Nanobody substitutions against a limonene-1,2-epoxide hydrolase domain

The surface this nanobody covers is largely nonpolar, rich in methionine, leucine and proline from helices, strands and loops. It belongs to a bacterial limonene-1,2-epoxide hydrolase domain-containing protein.

Target sequence: MTPLETVNAFIQALENRNVDAAVALVSDNCEYDNVPMGKVFGPEAISTMLKPMIEGCSEVAWPVHREAATGNYVFNERTDKFHMPFGWLEIPVTGVWEVIDGKITLWRDYFDMQTYLKQLPSA

Starting nanobody: QLQLVESGGGLVQAGGSLRLSCTASGSTYAMGWFRQGPGKEREFVAYIVVAGGRLYYADSVKGRFTISRDNAKNTLYLQMNSLKSEDTAVYYCAAIPKGSSLLNPVWGKGTRVTVSS

Predicted structure:
Amino acid sequence: MTPLETVNAFIQALENRNVDAAVALVSDNCEYDNVPMGKVFGPEAISTMLKPMIEGCSEVAWPVHREAATGNYVFNERTDKFHMPFGWLEIPVTGVWEVIDGKITLWRDYFDMQTYLKQLPSA
Amino acid sequence: QLQLVESGGGLVQAGGSLRLSCTASGSTYAMGWFRQGPGKEREFVAYIVVAGGRLYYADSVKGRFTISRDNAKNTLYLQMNSLKSEDTAVYYCAAIPKGSSLLNPVWGKGTRVTVSS
Repeated sequence: MTPLETVNAFIQALENRNVDAAVALVSDNCEYDNVPMGKVFGPEAISTMLKPMIEGCSEVAWPVHREAATGNYVFNERTDKFHMPFGWLEIPVTGVWEVIDGKITLWRDYFDMQTYLKQLPSA
Repeated sequence: QLQLVESGGGLVQAGGSLRLSCTASGSTYAMGWFRQGPGKEREFVAYIVVAGGRLYYADSVKGRFTISRDNAKNTLYLQMNSLKSEDTAVYYCAAIPKGSSLLNPVWGKGTRVTVSS
């Protein structure tokens, strides 16, 4: 698979709510940088972060609006949508990815933390 | 479930200072402060990522507010200096519990800050 195909397969696995299939596409030392929240490394840590997110919603849709690839790097602009019990949560995200030998080695998401937090229900 | 207990709100004159505290009953990935002023939407103030200690501030409070955390006490602080009337709000502590969804933060009840001119 090309780097672009690898990234889109990862997103599709998450849209199918299959975290195990998604983390099978990351390298052993993959850096997941959720920029406002910080970094984790490797498939186990990524799975631990993603499973509660994915299992907490009834539908996951990450439409990619724009994408480009050059060499091992992939760039996308997307909206990460999660159907929560309180309704849809929608976060505009720009992602920077690196894919080496068919494995994602970098997943860096830039997003606005306040946009995310304003959509959460009050206590 | 994670519990958050806030304190430190009150009435203060413009130019004054207050220190807010929030104690969490357990481990967290991140903790932060948000506020809701009269007739306004809830807005981000500051937060800290527990691992590595990375700090974030809203532009409106940079240079006046300092967020910090006592890891041993699971206690988040917000030092608020040079207070303005625009800082009048209910201040909410929020936290992402360790092992929980990033989509389901826990919120405190809020502590009221009133800045008089």

Residues are numbered sequentially along each chain, not by an antibody scheme. At the start, the binder's CDR3 loop sets Leu102 and Leu103 against the region around target Met53, while binder Tyr47, Val49, Arg54 and Tyr56 cover target Val35, Pro36 and Met37. Every structure and effect described here is computed rather than measured.

1. Is the Asn104Ile variant predicted to bind better than the starting design, worse, or the same? Worse. Binder Asn104, in CDR3, only grazes target Met84, and with isoleucine the nanobody has no reliable placement. The position may be mostly exposed to water, where a hydrophobic side chain gains little.

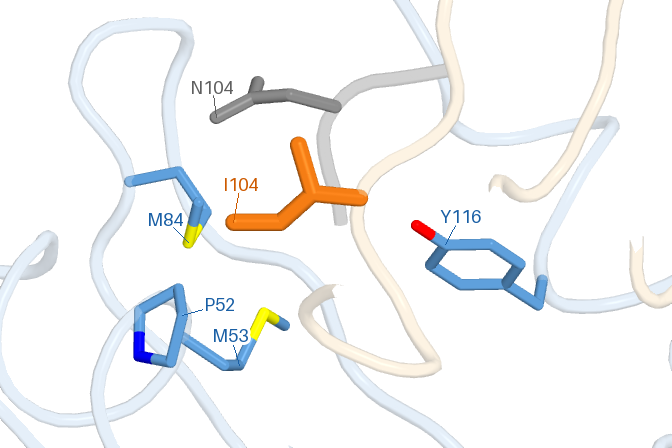
Asn104Ile is shown with the old side chain gray, the new one orange, and target Pro52, Met53, Met84 and Tyr116 blue. The close-ups each come from a single predicted structure, whose polar contacts are dashed; a bond that most other predictions lack is treated as absent in the text.

2. What is the expected affinity change for the Ser101Arg variant? A decrease. Binder Ser101 lightly brushes Pro52 and Met53 on a target helix, and the variant settles into no clear binding mode. A long, charged arginine may be hard to accommodate beside these nonpolar residues.

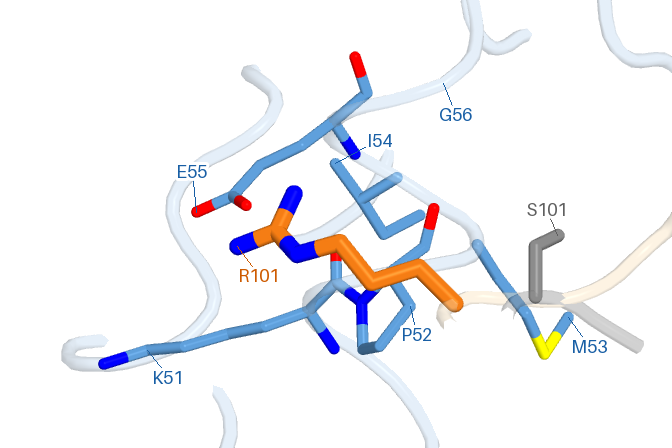
Ser101Arg is overlaid on the earlier design's pose, beside target residues Lys51 through Gly56.

3. Would Asn104Val help or hurt the modelled interaction? Hurt. Valine replaces an amide that hardly reaches target Met84, and the resulting complex is too uncertain to interpret. Like isoleucine, valine is nonpolar and branched near the backbone, and either property could be unwelcome in this part of the loop.

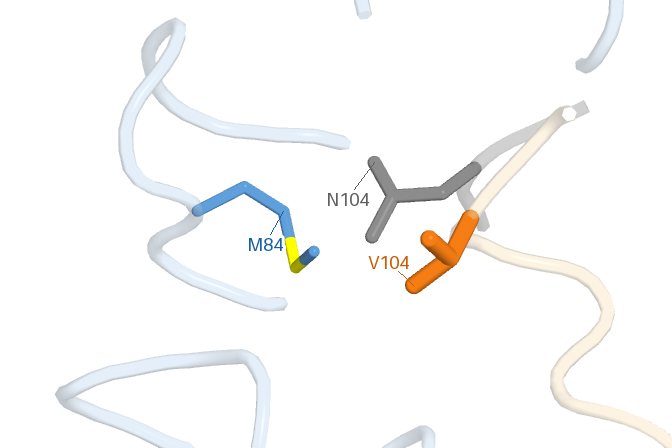
Asn104Val is shown beside target Met84.

4. Is the version with Arg54Met, Tyr56Ile, Ser101Leu and Leu103Val predicted to be a better binder than the starting design? No, a poorer one. Binder Arg54 and Tyr56 both hydrogen-bond to the backbone of target Val35, which their replacements' side chains cannot do. Valine also shortens binder Leu103, which nestles among target Met53, Phe82, Met84, Leu89 and Tyr116. No dependable pose emerges, and the four effects cannot be separated.

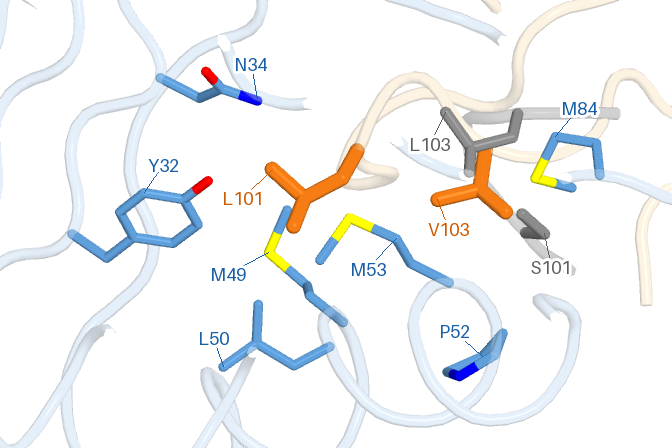
Leu103Val and Ser101Leu appear with target residues including Met49, Pro52, Met53 and Met84.

5. Does Tyr56Lys make computed binding better, worse, or the same? Worse. Besides its hydrogen bond, binder Tyr56 rests against target Pro36, whereas the lysine variant cannot be placed with confidence. Aromatic rings pair well with proline, and a flexible, charged chain is probably a poor substitute for that flat face.

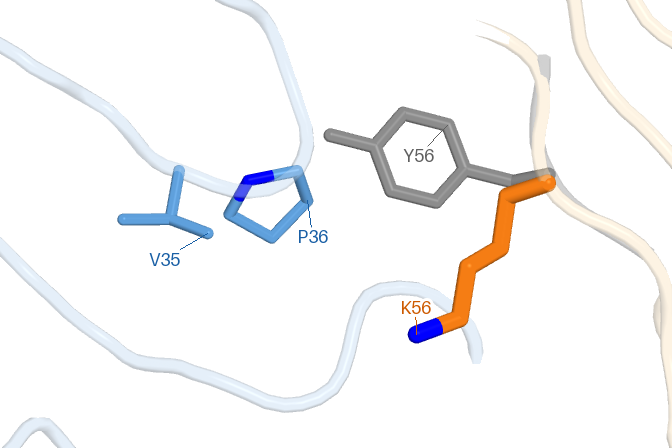
Tyr56Lys is overlaid on the earlier design's pose, next to target Val35 and Pro36.

6. What change in affinity is expected from Ser101Leu alone? A decrease, so the starting design remains the best so far. Serine's light touch on target Pro52 and Met53 gives way to an uncertain pose. Since both leucine and arginine do worse, bulk may matter more here than charge.

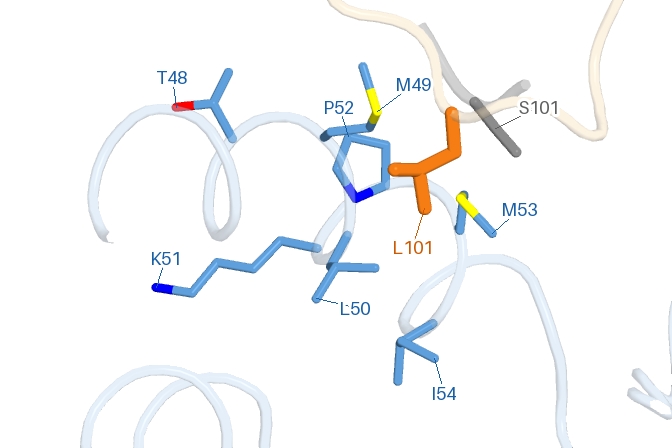
Ser101Leu is overlaid on the earlier design's pose, along target residues Thr48 through Ile54.

7. Would Tyr47Gly help or hurt the predicted interaction? Help, and this variant becomes the best design so far. Tyr47, in the binder's framework, lies against target Pro36 and Met113 and hydrogen-bonds to the Pro36 backbone. Glycine makes no lasting contact, but binder Tyr56 moves its hydrogen bond from target Val35 to Pro36 and reaches Met113. The backbone of binder Tyr57 also bonds to target Gln114, while binder Phe34 loses target Leu117. The gain plausibly comes from neighbours settling into the vacated space.

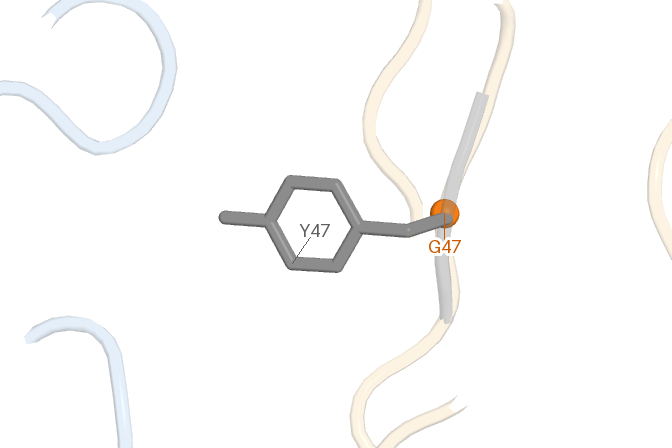
Tyr47Gly is shown with the earlier binder overlaid on the variant's pose and no target residue near enough to draw.

8. Is the Asn104Asp variant predicted to be better, worse, or the same as the best design so far? About the same, and it is not kept. Asparagine skims target Met84 and Phe86, and aspartate adds only a faint touch on target Pro121. This fits a peripheral position that prefers a small polar residue.

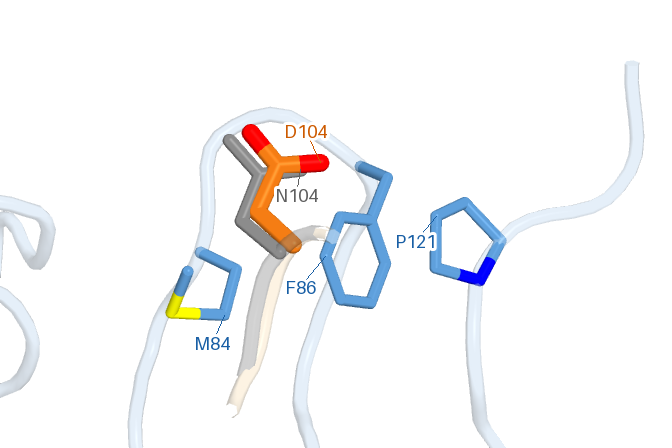
Asn104Asp is shown with target Met84, Phe86 and Pro121.

9. What is the expected affinity change for Val49Trp? A decrease. Both side chains lean on Met37 in a target strand, but the variant loses the contact between binder Phe44 and target Gln114. The much larger ring finds no new partner and may nudge the framework away.

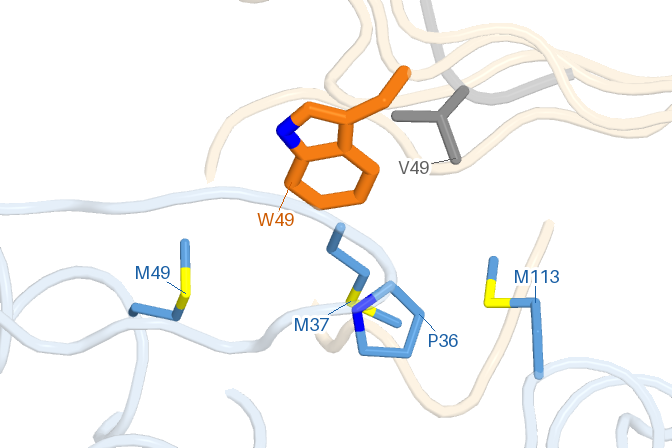
Val49Trp is shown with target Pro36, Met37, Met49 and Met113.

10. Would Leu103Ile help or hurt the computed interaction? Hurt, and badly. Binder Leu103 fits into a hydrophobic cluster of target Met53, Phe82, Met84 and Leu89, while isoleucine leaves the nanobody without a convincing placement. The two side chains are equal in size but branch differently, so the site appears to select for shape.

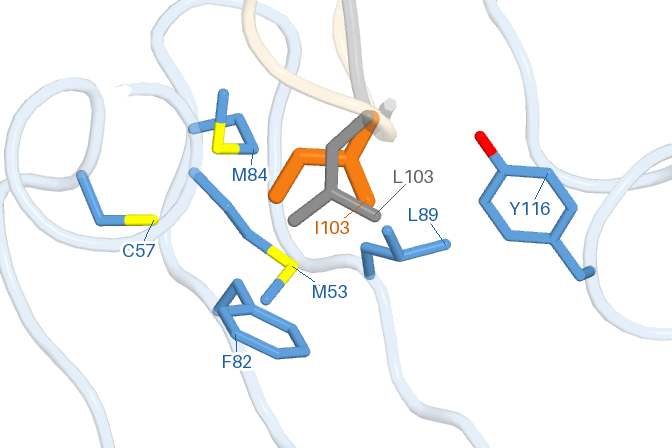
Leu103Ile appears with target residues including Met53, Phe82, Met84 and Leu89.

11. Is the Leu102Asn version expected to be a better binder than the best design so far? No, a far poorer one. Binder Leu102 lies against target Met49 and Met53, and its backbone hydrogen-bonds to target Tyr116. The variant has no trustworthy pose, probably because a polar amide is poorly repaid for shedding water between methionines.

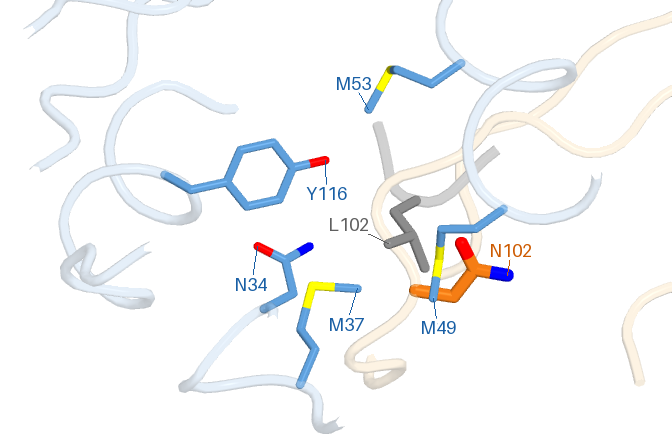
Leu102Asn appears with target residues including Met49, Met53 and Tyr116.

12. Is predicted binding better, worse, or the same with Ser100Gly? Far better, and the substitution is carried forward alongside Tyr47Gly. Glycine, like serine, only grazes target Pro52. Neighbouring binder Ser101 now presses on target Met53, while binder Phe44 and Tyr57 lose their contacts with target Gln114. These changes hardly explain so large a gain, though glycine may let CDR3 turn with less strain.

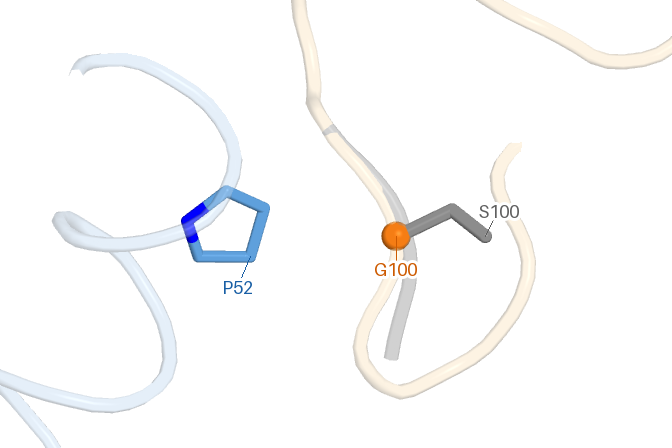
Ser100Gly is shown beside target Pro52.

13. What affinity change is expected from Tyr56Gly, Ser101Leu, Leu103Val and Pro105Gln together? A large decrease. The binder gives up the tyrosine that engages target Pro36 and Met113, the leucine in the hydrophobic cluster, and the proline against target Leu120 and Pro121. Its placement becomes unreliable. Any of these losses could contribute, as could Ser101Leu, which is unfavorable alone in the starting design.

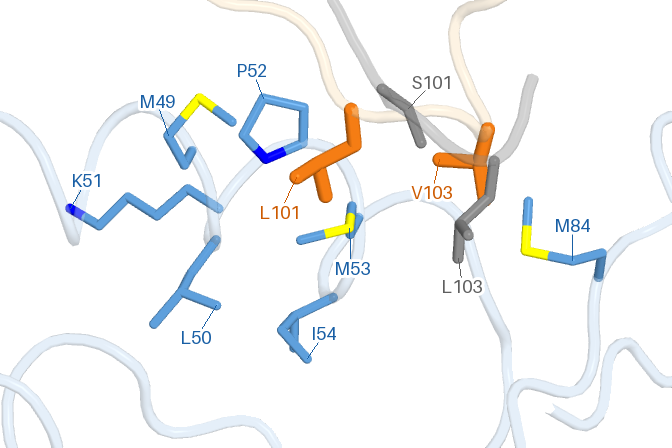
Leu103Val and Ser101Leu are overlaid on the earlier design's pose, near target Met49 through Ile54 and Met84.

14. Would combining Ala30Ser, Gly47Tyr, Leu102Pro and Asn104Asp help or hurt the modelled interaction? Help, and all four enter the best design so far. The restored binder Tyr47 meets target Met113 and Leu117, while binder Phe34 gains target Leu120 and Pro121, and binder Arg42 also reaches that proline. Binder Pro102 loses target Met49 but keeps Met53 and the backbone hydrogen bond to Tyr116. Binder Ser30 and Asp104 make little or no contact, and a few contacts elsewhere lapse, including binder Ser101 with target Met53. A stiffer loop or better framework packing could be responsible, but no single substitution can take the credit.

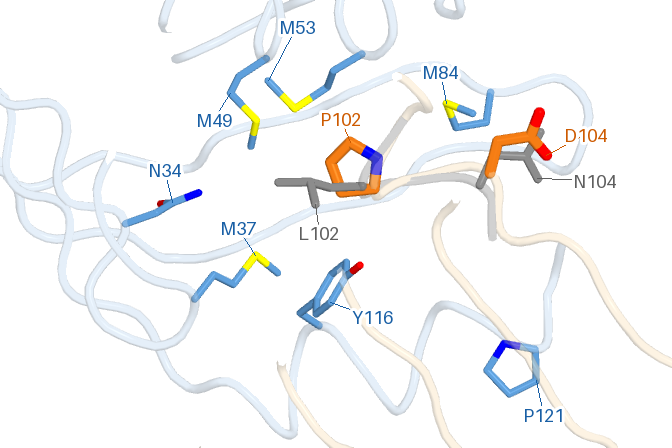
Leu102Pro and Asn104Asp appear with target residues including Met49, Met53, Met84 and Tyr116.

15. Is the Pro105His version predicted to be a better binder than the best design so far? No, a poorer one. Histidine keeps proline's contact with target Leu120 and adds target Tyr116. Binder Pro102 gains target Met49, while binder Trp107 loses target Leu120. The contacts give no clear explanation, but proline's rigidity may help hold the loop in shape.

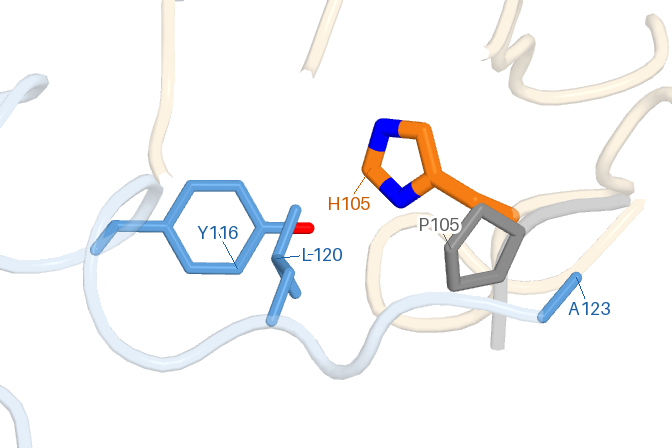
Pro105His is shown with target Tyr116, Leu120 and Ala123.

16. With Ser30Gly, Val49Ile, Ser101Asn and Pro102Leu, is computed binding better, worse, or the same? About the same, so none is kept. Binder Gly30 makes no steady contact, and Ile49 meets target Met37 as valine does. Binder Asn101 adds target Met53 and a hydrogen bond to the backbone of target Pro52, and binder Leu102 regains target Met49. The added contacts bring no clear benefit, although opposing effects could be cancelling.

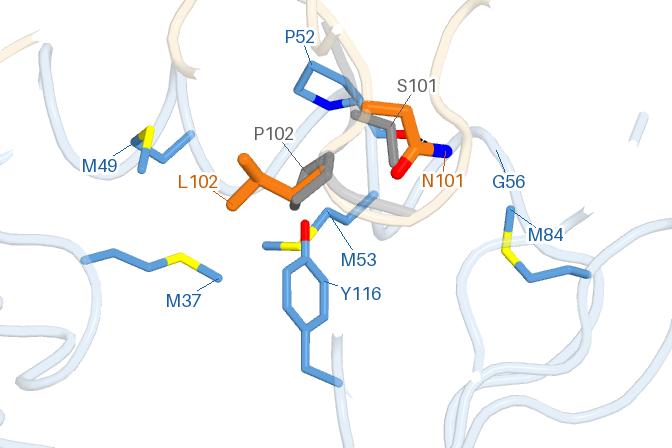
Pro102Leu and Ser101Asn appear with target residues including Met49, Pro52, Met53 and Tyr116.

17. What is the expected affinity change for Tyr56Thr? A large decrease. Binder Tyr56 lies against target Pro36 and Met113 and hydrogen-bonds to the Pro36 backbone, whereas threonine holds no stable contact. The nanobody shifts, and although its Arg54 gains packing against target Val35, its Phe34 leaves target Leu120 and Pro121, and its Tyr57 loses the bond to target Gln114. The tyrosine thus seems to steady the wider interface.

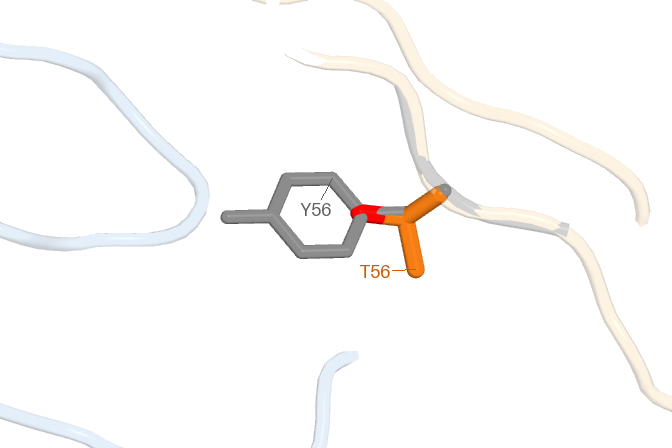
Tyr56Thr is shown with the earlier binder overlaid on the variant's pose and no target residue near enough to draw.

18. Would Val49Tyr, Arg54Ile, Ser101Leu and Pro105Val together help or hurt the predicted interaction? Hurt severely. They add bulk beside target Met37 and Pro52, remove the arginine that bonds to the backbone of target Val35, and replace the proline resting on target Leu120. No well-defined complex results. This agrees with the single substitutions at binder positions 49, 101 and 105, but each one's share is unknown.

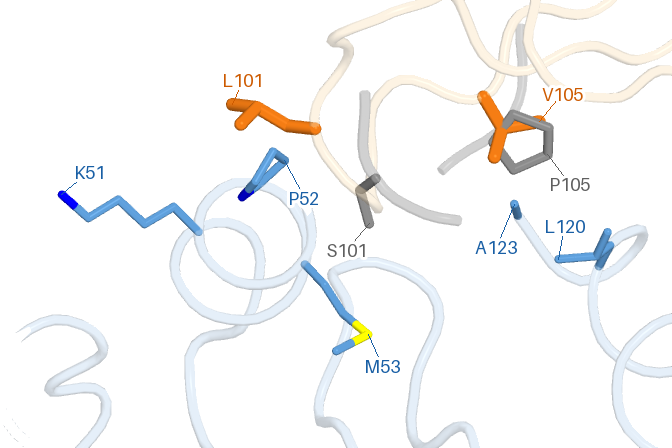
Ser101Leu and Pro105Val are overlaid on the earlier design's pose, near target residues including Pro52, Met53 and Leu120.

The best design overall is variant 14: QLQLVESGGGLVQAGGSLRLSCTASGSTYSMGWFRQGPGKEREFVAYIVVAGGRLYYADSVKGRFTISRDNAKNTLYLQMNSLKSEDTAVYYCAAIPKGGSPLDPVWGKGTRVTVSS

It differs from the start by Ala30Ser, Ser100Gly, Leu102Pro and Asn104Asp, with position 47 back to tyrosine. Its interface is confidently modelled, and it is predicted to bind far better than the starting nanobody.

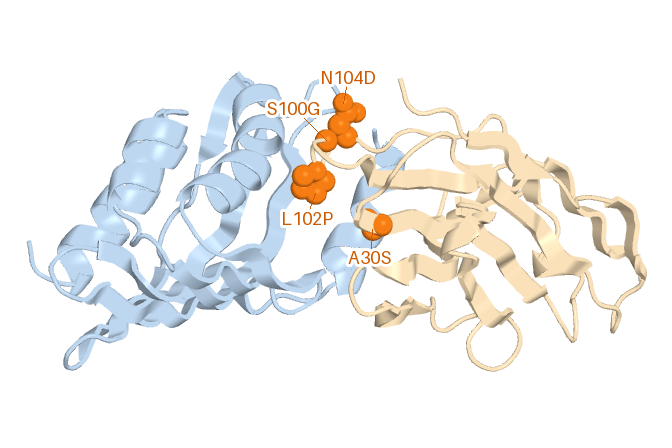
The whole final complex shows the target in pale blue, the binder in pale orange, and the side chains that differ from the start as orange spheres.

For this target, the predictions favor a closely fitted hydrophobic CDR3 tip. Binder position 103 calls for leucine against target Met53, Phe82, Met84 and Leu89. Binder position 102 accepts proline or leucine against target Met53, with its backbone bonded to target Tyr116. Around that tip, they favor glycine at 100, a small polar residue at 101, asparagine or aspartate at 104, and proline at 105.

Outside CDR3, they favor binder Tyr56 against target Pro36 and Met113, and a modest aliphatic side chain at binder position 49 against target Met37. Binder Arg54 supplies a hydrogen bond but is never tested alone, and the preference at binder position 47 may depend on the surrounding sequence. The binder changes to avoid are losing the ring at 56, a large aromatic at 49, leucine or arginine at 101, a polar amide at 102, and isoleucine or valine at 103 or 104. Even on this nonpolar surface, the predictions favor fit and loop shape over added hydrophobic bulk.